Substitutions in a minibinder against a putative zinc-binding protein from Reinekea sp.

The starting design is a helical minibinder of 64 residues: SRFVRRVFREVARRILAKGSDISAEEIDEIFKEVAEENGMTPYEVRELRRMLRDWLFRHFRPLQ

It sits against a putative zinc-binding protein from Reinekea sp.: MWPQVNTKKPIIYSCSGCSNVAQLANDIAIALDREGYCEMSCIAGLGGDVPSLVKKAVSAEEIIAIDGCKLACTKQTLARHNLSASTYIDLSEFGFRKRQHCDFSCTDSMLALKKVHNILGLDT

Co-folded model of the target and the binder:
Amino acid sequence: MWPQVNTKKPIIYSCSGCSNVAQLANDIAIALDREGYCEMSCIAGLGGDVPSLVKKAVSAEEIIAIDGCKLACTKQTLARHNLSASTYIDLSEFGFRKRQHCDFSCTDSMLALKKVHNILGLDT
Amino acid sequence: SRFVRRVFREVARRILAKGSDISAEEIDEIFKEVAEENGMTPYEVRELRRMLRDWLFRHFRPLQ
């Protein structure tokens, strides 16, 4: 009989700032979690060195990280725990204009999600 | 929520009525207009945005 393999979903982290692109990164991470592809975890928990959340990140088989801009807050937060993403996505490379204190549009979200699905090999 | 789903159906109806040549700008304009007409709260607007994004992603090819 084939033994049951415990396959963990990738853990995804996103930035969570107030800019449109940071909020978009968060929205994409939530979408991937809700689709069942990955499990979203708390980037603020890593920033605050919360033990259980750090342990979750360290034990992850695969980490996806999405940042909204070149400040790379998610990437830097992982690095303080000597972690790096298996797949790193920088939304600034998608051509969205960064604006502070501003929401992203529905169509920006759709286009960004499509590009992320392509990067992750989820295009169906 | 039932309310947000009803508003979503109206947004989708207006998008489809514009035809396959509808632009991203027109879609975003329809979204804003319908949300304002229905007096949606910020939380309801976020729910609507995600529903419409998912519908566009799965079913509506003209933006691609």

On the binder's second helix, A24, I27 and D28 gather around target T107, and D28 hydrogen-bonds to target S105 and T107. On the third, R49 and L52 meet target C106, R50 and R53 form salt bridges with target D27, and L56 and F57 lie along the target helix from M110 to H117. Structures and effects alike are computed, with no experiment to confirm them. Each design is compared with the incumbent, the best so far.

1. What happens with R53H+F57I+Q64N? The predicted effect is strongly negative, and the binder can no longer be placed reliably. Histidine probably lacks the reach and charge that link R53 to target D27 and S109, while isoleucine replaces a ring that lies against target L113, K114 and H117. The substitutions arrive together, so none can be singled out.

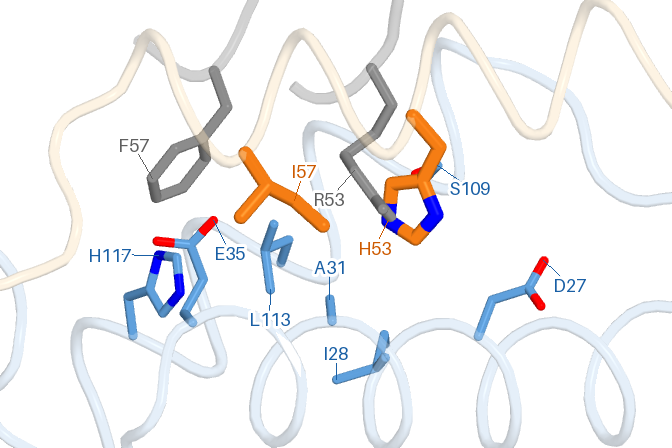
R53H+F57I near target D27, S109, L113 and H117, with old side chains gray, new ones orange and target residues blue. Here and below, any dashes link polar atoms that lie close in one sampled model; the text follows the consensus of the predictions, so the two can differ.

2. How does D28E+R50Y+L52K fare? Its predicted effect is also large and negative, leaving the binding position uncertain. Glutamate keeps the charge of D28 but may overshoot its hydrogen-bond partners. Tyrosine cannot form the salt bridge to target D27, and lysine puts a charge where leucine rests on target C106.

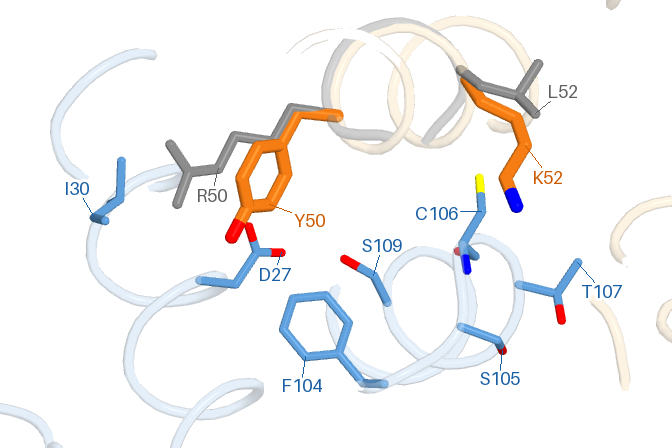
R50Y+L52K laid onto the incumbent's pose, near target D27, I30 and C106.

3. What about D28A+R50H+L63G? The effect is predicted to be strongly negative. Alanine loses the hydrogen bonds to target S105 and T107, and glycine gives up leucine's contact with target T107 and M110. H50 still reaches target D27, but through a hydrogen bond instead of a salt bridge. Contacts gained by binder R49 and F57 evidently do not compensate.

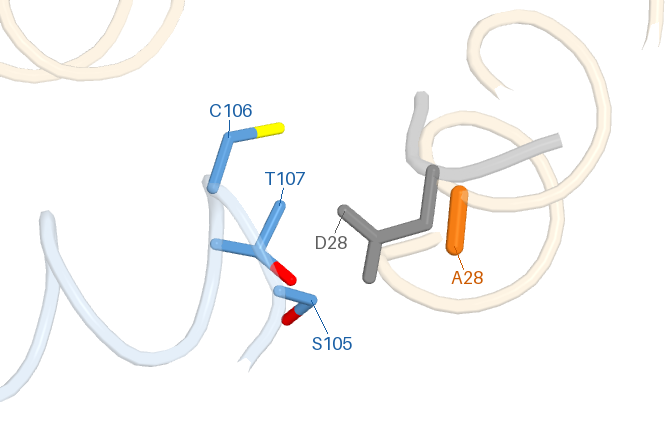
D28A beside target S105, C106 and T107.

4. Where does A24K+F57L+Q64N lead? To an essentially neutral predicted effect, so the incumbent stays. K24 adds a salt bridge to target D108, while L57 keeps target L113 and K114 and trades H117 for M110. N64 only grazes the target, and binder R53 loses its hydrogen bond to target S109. Gains and losses may cancel.

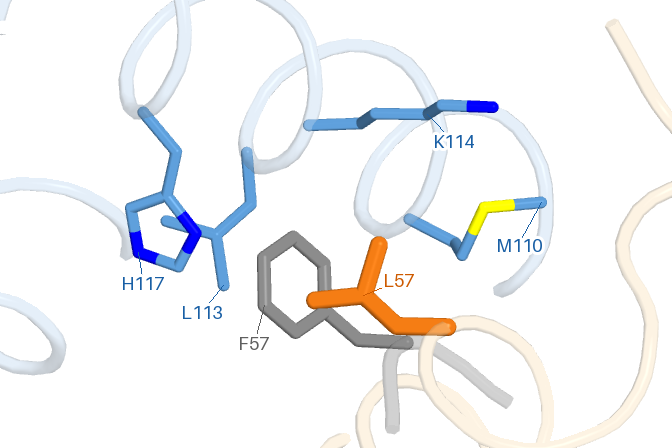
F57L beside target M110, L113, K114 and H117.

5. What does R49L+R53I+Q64L do? The predicted effect is sharply negative, and no dependable arrangement of the complex emerges. Every new side chain is hydrophobic, and isoleucine cannot reproduce the polar bonds from R53 to target D27 and S109. That loss is a plausible contributor, though it is not isolated here.

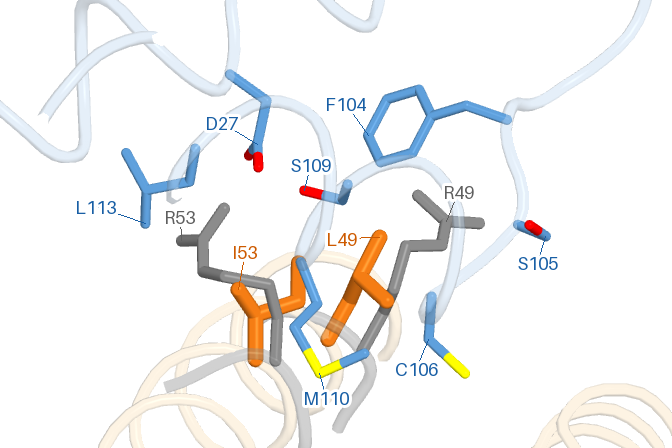
R49L+R53I near target D27, F104, C106 and S109.

6. And R53I+F57H+Q64D? Here the predicted effect is negative, though less severely. I53 touches target C106 and S109 without a salt bridge, H57 takes over the hydrogen bond to target S109, and D64 has no lasting partner. Binder R49 also gains a bond to the backbone of target F104, and these replacements may soften the loss.

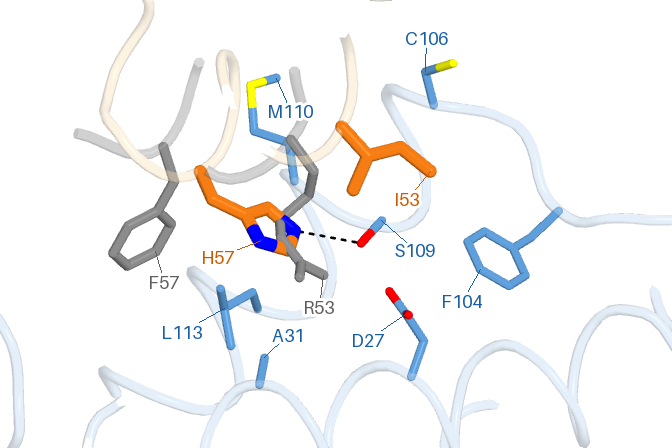
R53I+F57H near target D27, C106, S109 and L113.

7. What follows from R49L+R50M+Q64N? A negative effect is predicted. L49 preserves the contacts with target F104 and C106, and N64 makes no persistent contact. M50 lies against target D27 but cannot pair with its charge. Removing positive charge near this acidic residue may account for part of the decline.

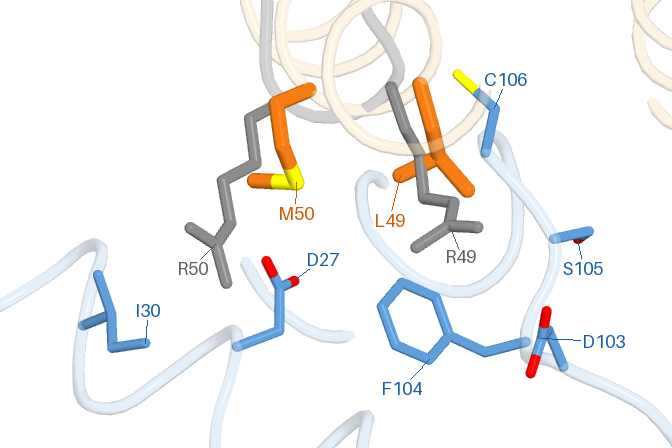
R49L+R50M near target D27, I30, F104 and C106.

8. What does R53E do alone? Its predicted effect is strongly negative, with no reliable placement of the binder. Arginine pairs with target D27, bonds to target S109 and lies along target M110 and L113. Glutamate is shorter and would probably be repelled by that aspartate. A change at this position is enough to unsettle the modelled interface.

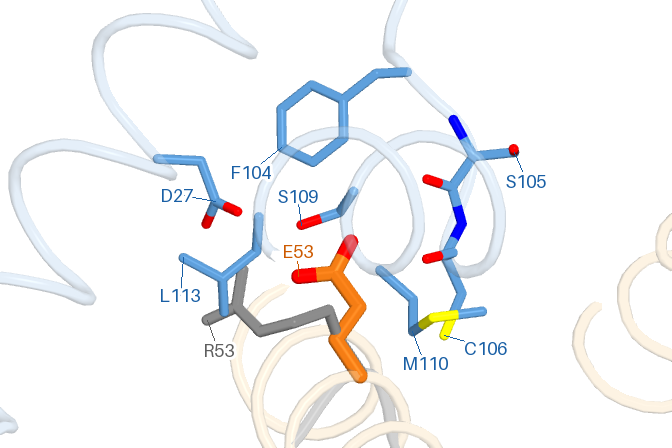
R53E laid onto the incumbent's pose, near target D27, S109, M110 and L113.

9. How does R53N+F57Y+L63H compare? Again the predicted effect is large and negative, and the complex is poorly defined. Asparagine is short and neutral, an unlikely stand-in for arginine opposite target D27. Tyrosine adds a hydroxyl to the ring that meets target L113, and histidine brings polarity where leucine meets target M110. Their separate shares are unknown.

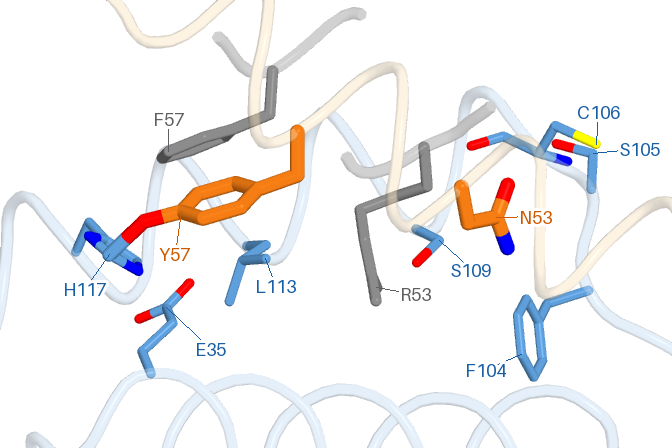
R53N+F57Y near target S109, L113 and H117.

10. What comes of D28R+L52F+R53A? A strongly negative predicted effect, with no convincing fit to the target. R28 reverses the charge facing target S105 and T107, F52 adds bulk by target C106, and A53 cannot reach target D27. Both contacting helices lose their original polar anchors, which probably contributes.

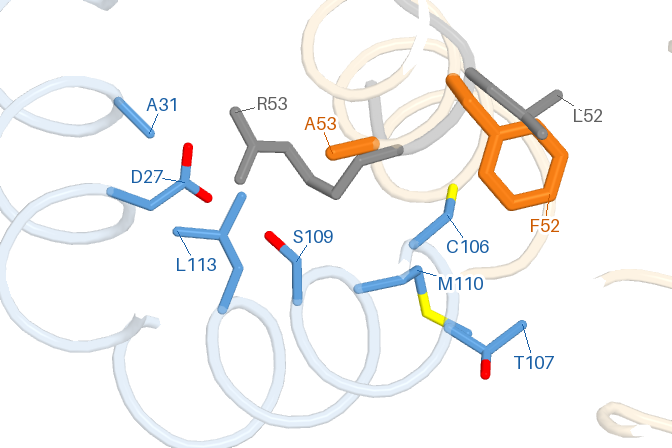
L52F+R53A laid onto the incumbent's pose, near target D27, C106 and S109.

11. What about D28G by itself? The predicted effect is strongly negative. Aspartate bonds to target S105 and T107, including the backbone of T107, whereas glycine holds on to nothing. Backbone amides are often exposed at the start of a helix, so a short carboxylate probably suits this spot by capping the target helix. Glycine may also loosen the binder's own helix.

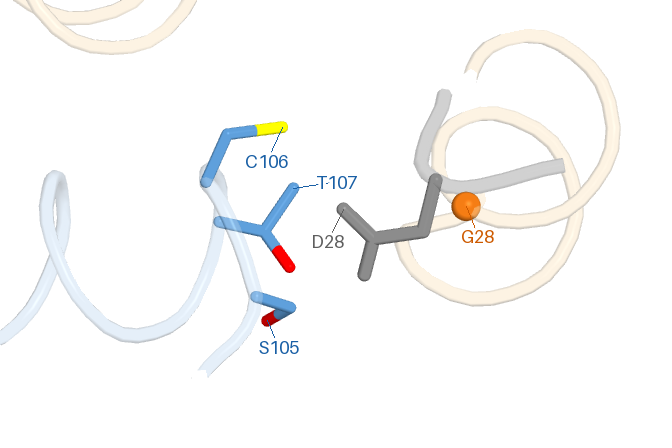
D28G beside target S105, C106 and T107.

12. How does F31H turn out? The predicted effect is positive, and this design becomes the incumbent. F31 has no consistent contact with the target, and H31 only brushes target C106. Binder D28 and R49 now lean on target S105, and R49 bonds to the backbone of target F104. The benefit may therefore be indirect, with the smaller, more polar ring letting other residues settle.

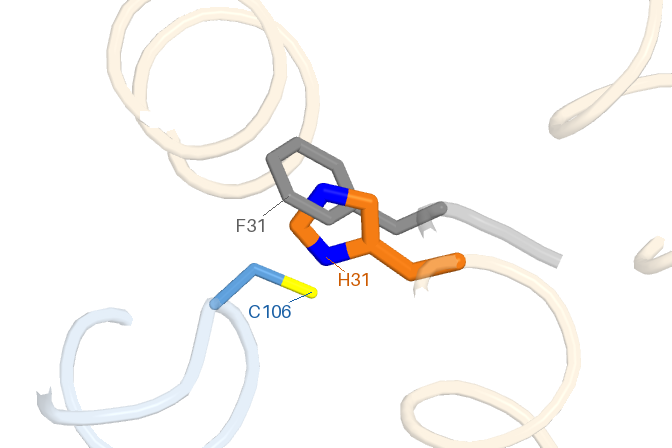
F31H beside target C106.

13. With F31H carried forward, what does F57S do? It has a large negative predicted effect. Phenylalanine spans target M110, L113, K114 and H117, while serine scarcely reaches M110. Binder D28 also loses its bond to the backbone of target T107. Since leucine is tolerated in design 4, hydrophobic bulk seems to matter here more than aromaticity.

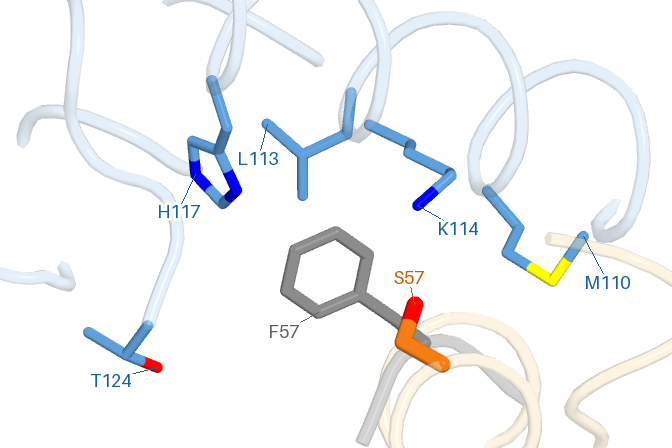
F57S beside target M110, L113, K114 and H117.

14. What happens with A24L+D54N+R61P? The effect is predicted to be positive, and these substitutions join F31H in the new incumbent. L24 keeps target T107 and extends to target L111, a natural hydrophobic partner. Neither N54 nor P61 engages the target, though proline may reshape the binder's loop, where F60 replaces L63 against target M110. Binder H31 settles onto target C106, while D28 eases off target S105. No single substitution can take the credit.

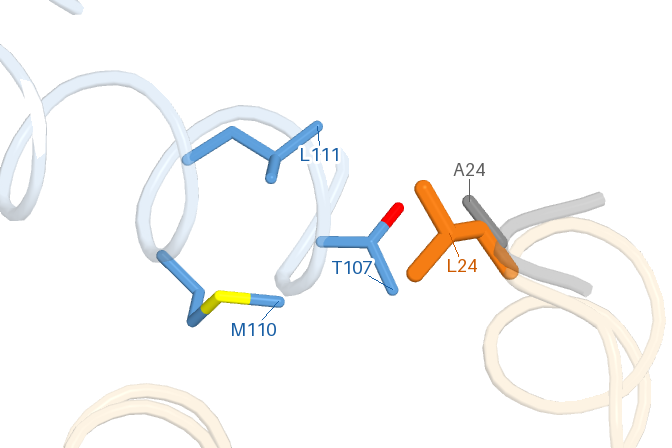
A24L beside target T107, M110 and L111.

15. How does R49F fare on this incumbent? Its predicted effect is negative. R49 by now forms a salt bridge with target D103 as well as the hydrogen bond to the backbone of target F104. Phenylalanine spreads over target F104, S105, C106 and S109 but makes neither bond, suggesting that those polar interactions are worth more than the wider contact.

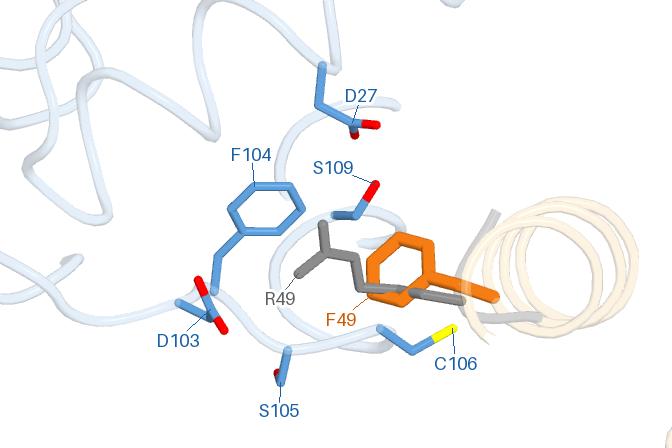
R49F near target D103, F104, S105, C106 and S109.

16. And R49W? The predicted effect is strongly negative. Tryptophan reaches as far as target D27, yet forfeits the same polar bonds. Binder H31 also comes away from target C106, and binder F60 from target M110, so the larger ring may be pushing the surfaces out of register.

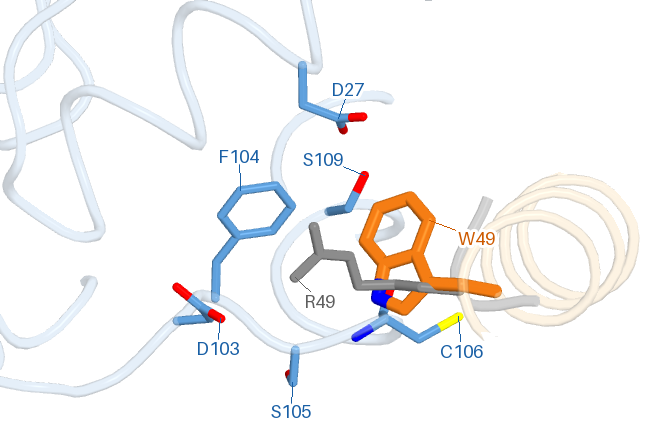
R49W near target D27, D103, F104 and C106.

The best overall is design 14, carrying A24L+F31H+D54N+R61P, with a strongly positive predicted effect relative to the start and a confidently modelled interface: SRFVRRVFREVARRILAKGSDISLEEIDEIHKEVAEENGMTPYEVRELRRMLRNWLFRHFPPLQ

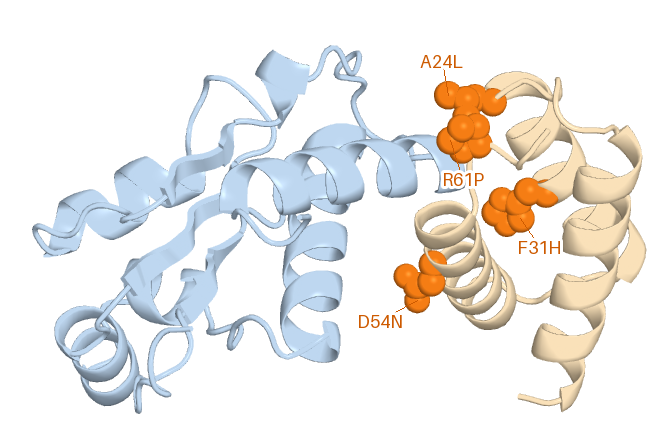
The whole final complex, with the target pale blue, the binder pale orange and side chains that differ from the start as orange spheres.

What, then, does this target want from a binder? The predictions favor well-placed polar anchors: aspartate at binder position 28 for target S105 and T107, arginine at 53 for target D27 and S109, and arginine at 49 for target D103 and the F104 backbone. They also favor hydrophobic cover along the target helix, with phenylalanine or perhaps leucine at binder position 57, alongside L52, L56 and F60. Histidine is preferred to phenylalanine at binder position 31, and leucine at 24 is favored in the company of N54 and P61. Binder R50 remains an open question, since it is never changed alone and is absent from the final contacts. The predictions argue against replacing D28 or R53, putting a small polar side chain at 57, or exchanging the polar bonds of R49 for aromatic bulk.